An arginine projects from a helix of the MCM7 factor of Neognathae, at a site that also includes nonpolar helical side chains and a histidine in a loop. The binder is an antibody Fv, and both its heavy chain (HC) and light chain (LC) reach that arginine. Every structure and effect described here comes from a computed assessment of the interface, not from measurement.

Target sequence: ITDTHTGEALRLLEASRDSLKGDPEPSNRCPRPSEAIFGLLRELGGRGRQLPLPHALQVLGARGFTPGQVRAALAEYQALDVLQVNHNHITFI

Starting Fv: VH: EVQLQQSGAEVVRSGASVKLSCTASGFTISDFVMHWVKQRPEKGLEWIGWIYGSVAIYYVPKFQGKATMTADTSSNTAYLQLSSLTSEDTAVYYCNAQTIYGGILISYWGQGTLVTVSA VL: DIVMTQSQKFMSTSVGDRVSITCKASQNVYNIFAWYQQKPGQSPKLMIYSATKRATGVPDRFTGSGSGTDFTLTISNMQSEDLADYFCQQDNKAPITFGAGTKLELK

This is the structural model for those sequences.
């Protein structure tokens, strides 16, 4: 349930996130929607490698995230090789 | 061949209900987020909501109570039911299937179903 | 609701022209933004998603640009099959909303 950074992939992801969004003063207090979504996805996935996509969408939808926000987050983080999305699940790399 | 085939045009009385269908071929609807969109010439495009895996459902607030989305994976068909029809419900209704594969957004549209509400 | 404004309802153009269609969001939508094409009697077709990414099968003469609140769809070397309505759409905040459209017409 934390936004804990635990590896080189996460540091690289954060750097790429900042360059993509162009936010001039992003602190860890005000995450972009994609950052919040990724945090929740990691939380839901726990120590597992895979997270069922329907479950992820249900939880994220209940938290008020739109399908577009979720799609954008998944695309961003897949491009950074932190996760892979297929039709049925998210695989964390 | 990928296709979303929607049910035929409907002419229905005010106050009645109608159930529209959207059947997929070439892909499995449970792998996609199924969206419904309403289009009227004066009002443009309006998103109704989305359904994923029959259990994850979101309705735009103005459509809560008006629209009911369901999906039947055995028939590979999504449904939109509209209740208590009024003239404001006369429109073309589209289904739209979306997913992400390999970082690419895949988006398929049905051909649309015209619903005409008569007094 | 986030209002998506396309200031021009109609644009006259000729085959071969470079055409730019603009859309302004009433608040920040980041890059959670898409362009759709719709021809008479047809369903909408996704052209650009994530503000700049072309959907599968969309010719490279279609280019999306912008972020935040100001977005542009540019068609280089306009072709007769590009005559259509073009709608912008945001999906950053529910409800998902669309612009009113810009219709490209032949001079």
């Amino acid at each position: 349930i934390t936004d804990t950074h635990t590896g080189e992939a996460l540091r690289l992801l954060e750097a790429s996130r900042d360059s993509l969004k162009g936010d001039p003063e992003p602190s860890n207090r005000c995450p972009r929607p994609s950052e919040a979504i990724f945090g929740l996805l990691r939380e839901l996935g726990g120590r597992g490698r895979q997270l069922p996509l329907p479950h992820a969408l249900q939880v994220l939808g209940a938290r008020g995230f739109t399908p577009g926000q979720v799609r954008a987050a998944l695309a961003e983080y897949q491009a950074l090789d932190v996760l892979q999305v297929n039709h049925n699940h998210i695989t964390f790399i | 061949e990928v296709q979303l085939q929607q049910s035929g045009a409907e002419v229905v009385r005010s106050g009645a209900s109608v159930k529209l269908s959207c059947t997929a071929s070439g892909f499995t609807i449970s792998d996609f987020v199924m969206h419904w969109v309403k289009q009227r010439p004066e009002k443009g495009l309006e998103w109704i909501g989305w359904i994923y895996g029959s259990v994850a459902i979101y309705y735009v607030p103005k459509f809560q109570g008006k629209a009911t989305m369901t999906a039947d994976t055995s028939s590979n068909t999504a449904y939109l039911q509209l209740s208590s029809l009024t003239s404001e419900d006369t429109a073309v209704y589209y289904c739209n299937a979306q997913t992400i594969y390999g970082g690419i957004l895949i988006s398929y549209w049905g051909q649309g179903t015209l619903v005409t509400v008569s007094a | 609701d986030i209002v998506m404004t396309q200031s021009q309802k109609f644009m006259s153009t000729s085959v071969g022209d470079r055409v730019s269609i603009t859309c302004k969001a009433s608040q920040n939508v980041y890059n959670i933004f898409a362009w759709y094409q719709q021809k008479p009697g047809q369903s909408p077709k996704l052209m650009i998603y994530s503000a700049t990414k072309r959907a599968t099968g969309v010719p490279d003469r279609f280019t999306g640009s912008g972020s935040g609140t100001d977005f542009t769809l540019t068609i280089s070397n306009m072709q007769s099959e590009d005559l259509a309505d073009y709608f912008c759409q945001q999906d950053n905040k529910a409800p998902i909303t669309f612009g009113a459209g810009t219709k490209l017409e032949l001079k």

Numbering runs sequentially along each chain rather than by an antibody scheme. Binder residues carry HC or LC, and unprefixed residues, such as the arginine R71, are the target's. Each candidate is built on the template, the best design so far, and compared with it.

The first candidate combines HC D31T with LC I32Q/D91S. HC D31 rests against H87, and LC I32 against G68, Q69 and A72. LC D91, in CDR-L3, hydrogen-bonds to T66 and the G68 backbone and forms a salt bridge with R71. The candidate ranks lower and has no reliable docking position. Losing the carboxylate is a plausible cause, though the changes cannot be separated.

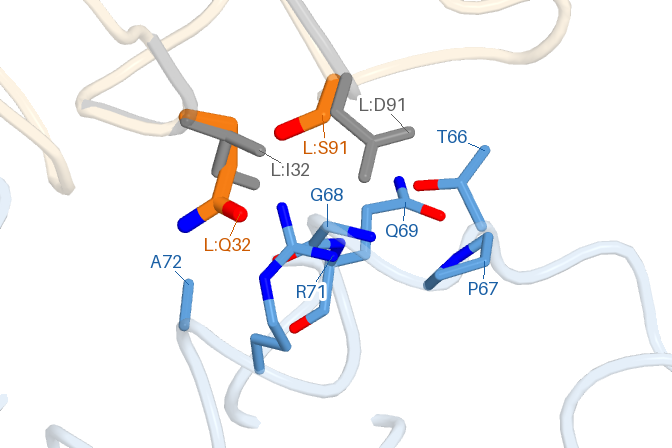
LC I32Q/D91S overlaid on the template's pose near T66, G68, Q69 and R71, with old side chains gray, new ones orange and target residues blue. Only one of the repeated predictions is pictured each time, with dashes for its possible hydrogen bonds; the text counts only contacts that most of the models share.

In HC H35N/Q98K/G102F, the outgoing histidine touches P67, the glutamine hydrogen-bonds to R71, and the glycine grazes Q78 and V85. The result is a predicted loss, with the binder's placement uncertain. Lysine may repel R71, or phenylalanine may not fit where glycine does.

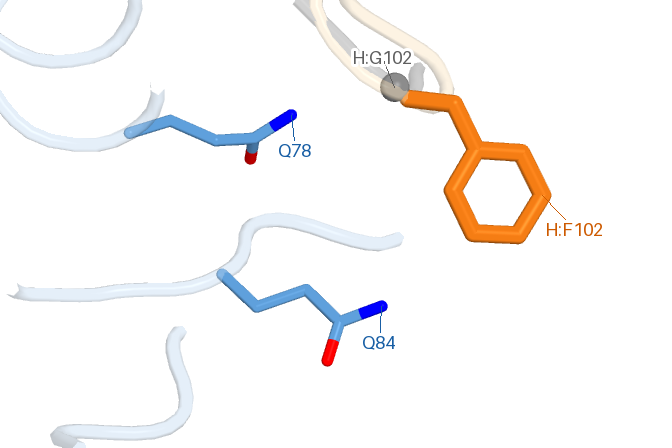
HC G102F overlaid on the template's pose beside Q78 and Q84.

LC Y30Q/D91H replaces a tyrosine lying against P33 and the aspartate paired with R71. It ranks lower. No dependable complex emerges, but histidine seems an unlikely substitute for an acid beside arginine.

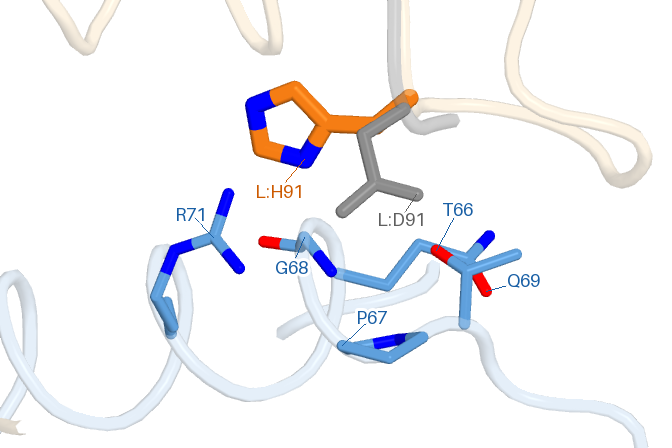
LC D91H overlaid on the template's pose near T66, G68 and R71.

Next, HC F32Y/L105Q accompanies LC D91E. HC F32 only brushes H87, HC L105 leans on R71, and LC D91 engages T66, G68 and R71. A large predicted gain makes this the template. HC Q105 adds a hydrogen bond to R71, LC E91 holds T66 and G68 without the salt bridge in this model, and HC Y32 makes no lasting contact. The binder also shifts, so that the HC T99 backbone bonds to R71 and HC I100 reaches L57 and P67. Better polar partners for the arginine and broader packing may both contribute, but no single change can be credited.

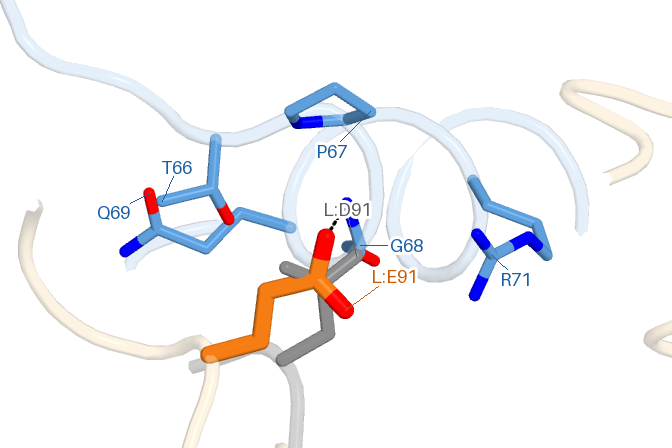
LC D91E with T66, G68 and R71.

HC T28I/G53D alters two residues that have no consistent contact with the target. The candidate ranks higher, and both changes carry forward. HC D53 now meets P54, while HC I28 remains out of contact. The added packing may help, as might a less flexible CDR-H2 once the glycine is gone.

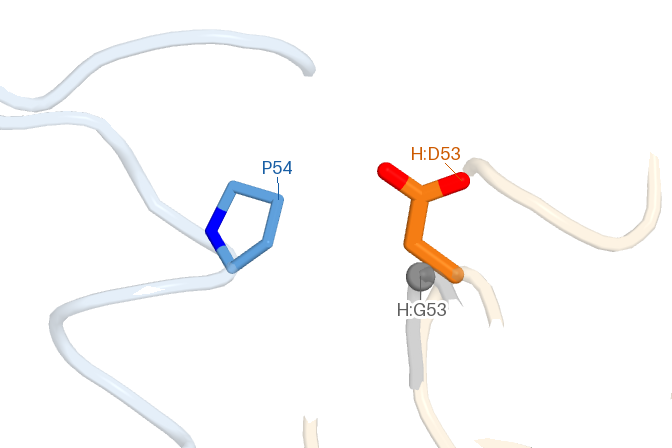
HC G53D beside P54.

HC D31S/I100A comes with LC K93R. HC D31 touches H87, HC I100 in CDR-H3 nestles among L57, P67, V70 and R71, and LC K93 skims T66. The ranking is essentially unchanged, and the template stays. HC S31 still meets H87, but HC A100 and LC R93 make only glancing contacts. The HC Q98 bond to R71 is among the losses, while new backbone bonds, from HC G102 to R71 and LC A94 to G64, may compensate.

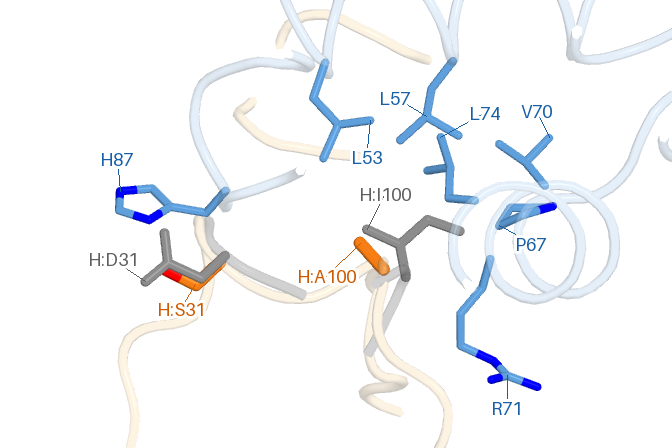
HC D31S/I100A with L57, P67, V70, R71 and H87.

HC D53L/Y101Q exchanges the aspartate on P54 and a tyrosine that covers L53, V85, N86 and H87 and bonds to the H87 backbone. This brings a predicted loss. HC L53 retains P54, but HC Q101 reaches only V85, and HC D31 and HC Y52 both let go of H87. The thinner coverage of that region is the likelier explanation.

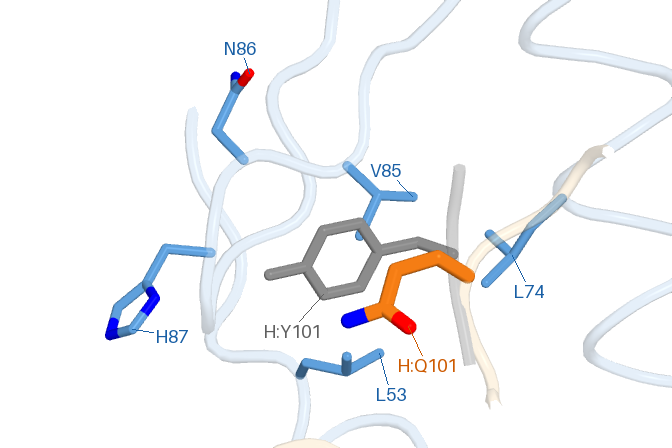
HC Y101Q with L53, V85, N86 and H87.

HC D31Q/Y52F/Y101I changes the same tyrosine, the aspartate on H87, and HC Y52, which lies over L53, P54 and L57 and also bonds to the H87 backbone. It ranks about level and is not retained. Both tyrosine hydrogen bonds disappear, as does the HC Q98 bond to R71, yet most packing survives, with HC I101 spanning V85, N86 and H87. Surface coverage may matter more here than the hydroxyls.

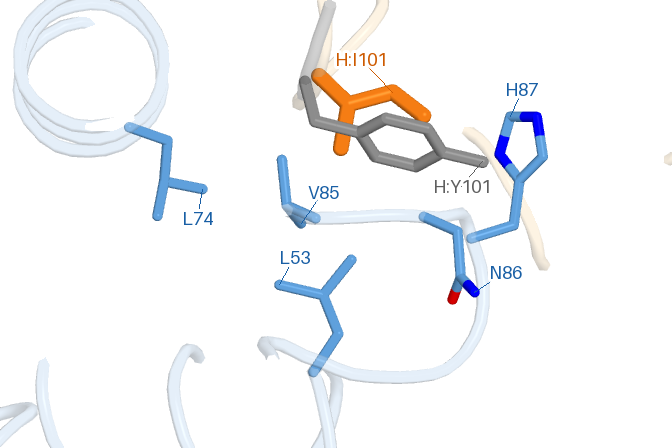
HC Y101I with L53, V85, N86 and H87.

Another candidate pairs HC Y52F with LC E91H, replacing the tyrosine over L53, P54 and L57 and the glutamate bonded to T66 and G68. It ranks far lower, and its pose is unresolved. Because HC Y52F is tolerated in the preceding combination, suspicion falls on the histidine.

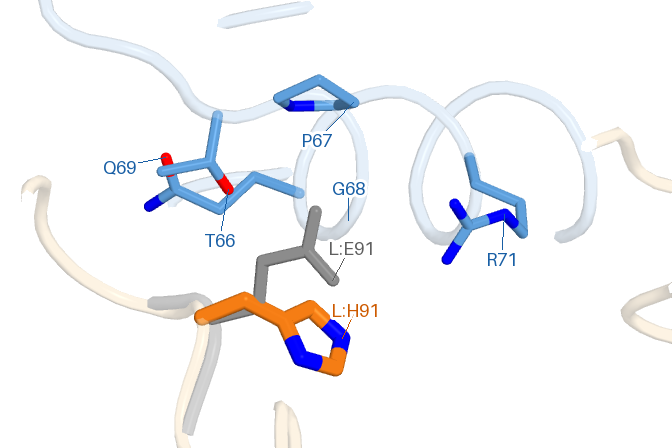
LC E91H overlaid on the template's pose near T66, G68 and R71.

HC D31H, on its own, changes the CDR-H1 aspartate resting on H87. The outcome is a predicted gain, and this becomes the template. HC H31 keeps the contact and adds a hydrogen bond to H87. Its imidazole, able to donate or accept such a bond, probably offers a geometry that the other side chains tried here do not.

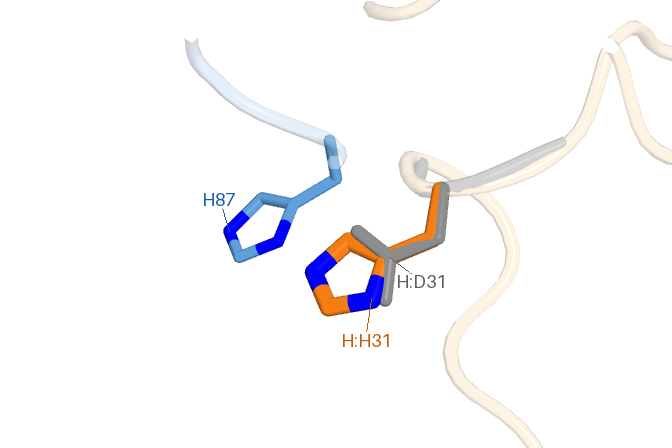
HC D31H beside H87.

HC I100W enlarges the side chain seated among L57, P67, V70 and R71. The predicted loss is large. Tryptophan keeps R71 but lies toward L74, A75 and V85, and HC H35 parts from P67. The indole appears too bulky for the isoleucine's place, and settling elsewhere seems to disturb its neighbors.

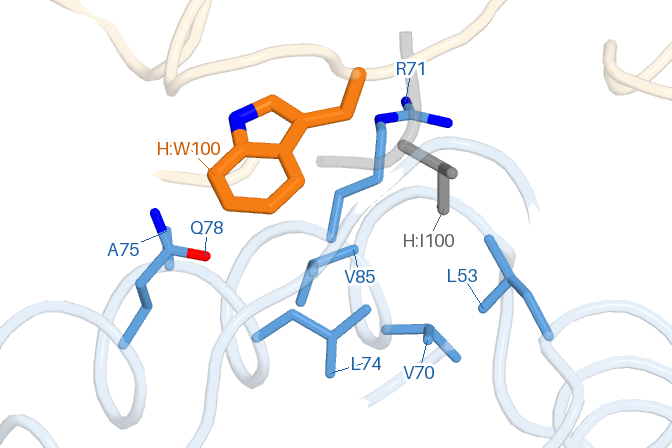
HC I100W with V70, R71, L74, A75 and V85.

HC H31E/Q105L replaces the histidine bonded to H87 and the glutamine bonded to R71. This candidate ranks far lower. HC E31 touches H87 and N88, and HC L105 touches R71, but neither forms a hydrogen bond, and some packing on P54, L57 and P67 is lost. The missing bonds probably matter, in unknown proportions.

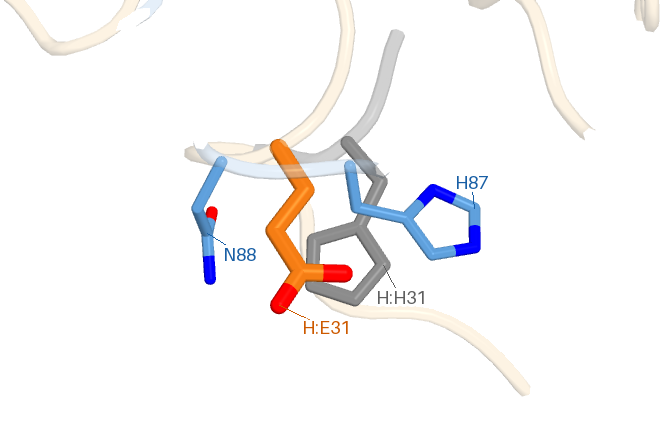
HC H31E with H87 and N88.

HC H31W/Y101L joins LC E91K. Both outgoing HC residues bond to H87, and in the current template LC E91 forms a salt bridge with R71 besides holding T66 and G68. A large predicted loss follows, with no trustworthy pose. Reversing the charge next to R71 is a likely contributor, although the HC changes may add to it.

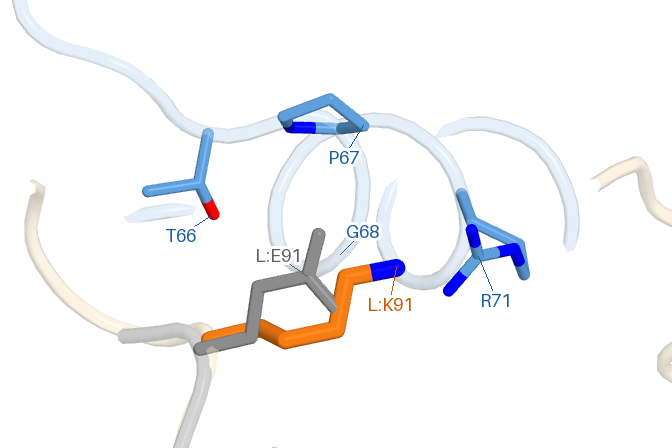
LC E91K overlaid on the template's pose near T66, G68 and R71.

HC D53I with LC E91L makes two acidic positions nonpolar, the first touching P54 and the second T66, G68 and R71. The pair ranks far lower and cannot be placed with confidence. Leucine cannot reproduce the glutamate's polar side-chain contacts, which suggests the LC change as the main cause.

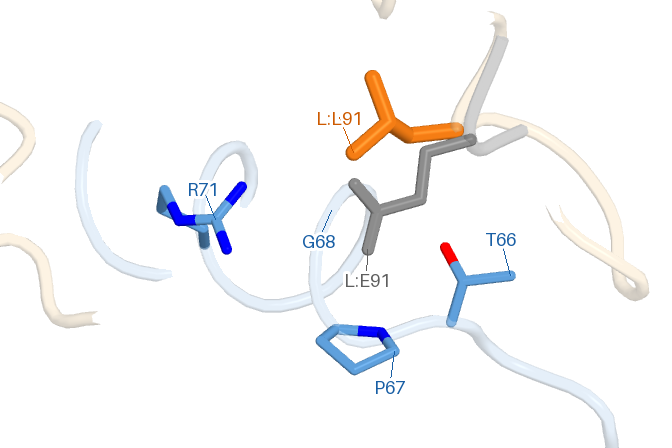
LC E91L overlaid on the template's pose near T66, G68 and R71.

HC I100E puts an acid in place of the isoleucine that contacts L57, P67, V70 and R71. It gives a large predicted loss. Glutamate touches only R71, without a salt bridge, and the bonds from HC T99 to R71 and HC H31 to H87 vanish. Despite the nearby arginine, this mostly nonpolar spot seems a poor home for a charge.

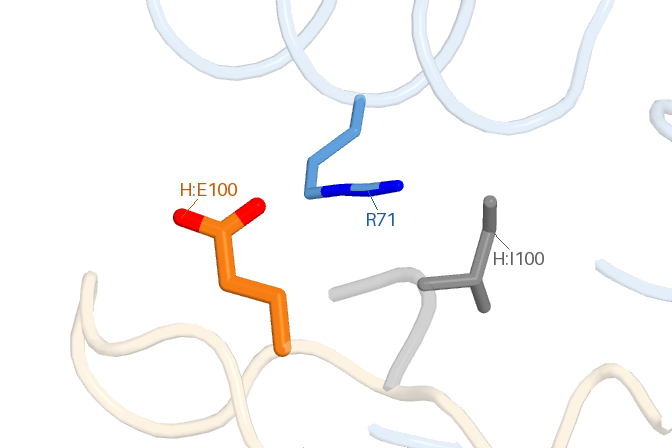
HC I100E beside R71, with the template overlaid on the candidate's pose.

The best design overall carries HC T28I/D31H/F32Y/G53D/L105Q and LC D91E. It ranks far higher than the starting Fv, and its interface is predicted with confidence.

Final Fv: VH: EVQLQQSGAEVVRSGASVKLSCTASGFIISHYVMHWVKQRPEKGLEWIGWIYDSVAIYYVPKFQGKATMTADTSSNTAYLQLSSLTSEDTAVYYCNAQTIYGGIQISYWGQGTLVTVSA VL: DIVMTQSQKFMSTSVGDRVSITCKASQNVYNIFAWYQQKPGQSPKLMIYSATKRATGVPDRFTGSGSGTDFTLTISNMQSEDLADYFCQQENKAPITFGAGTKLELK

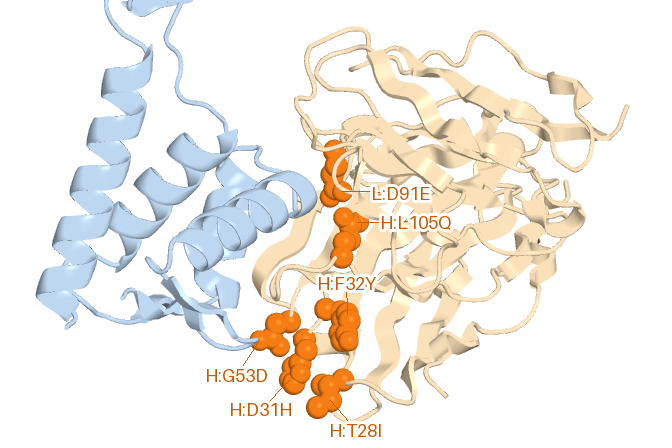
The final complex, with the target pale blue, the binder pale orange and side chains that differ from the start as orange spheres.

The predictions favor a binder that surrounds R71 with polar partners: glutamines at HC 98 and HC 105, the backbone of HC 99, and an acid at LC 91 that also engages T66 and G68. That acid is glutamate in the best design, and every candidate without an acid there loses its reliable pose, though always alongside other changes. Beside this polar cluster, the predictions favor a medium-sized nonpolar side chain at HC 100, with isoleucine fitting against L57, P67 and V70.

Toward the edges, they favor histidine at HC 31 for its bond to H87, an aromatic ring at HC 52 over L53, P54 and L57, and a substantial hydrophobic side chain at HC 101 across V85, N86 and H87. They argue against tryptophan or glutamate at HC 100 and, less directly, against a neutral or positive residue at LC 91, glutamine at HC 101, and giving up the hydrogen bonds of HC 31 and HC 105 together.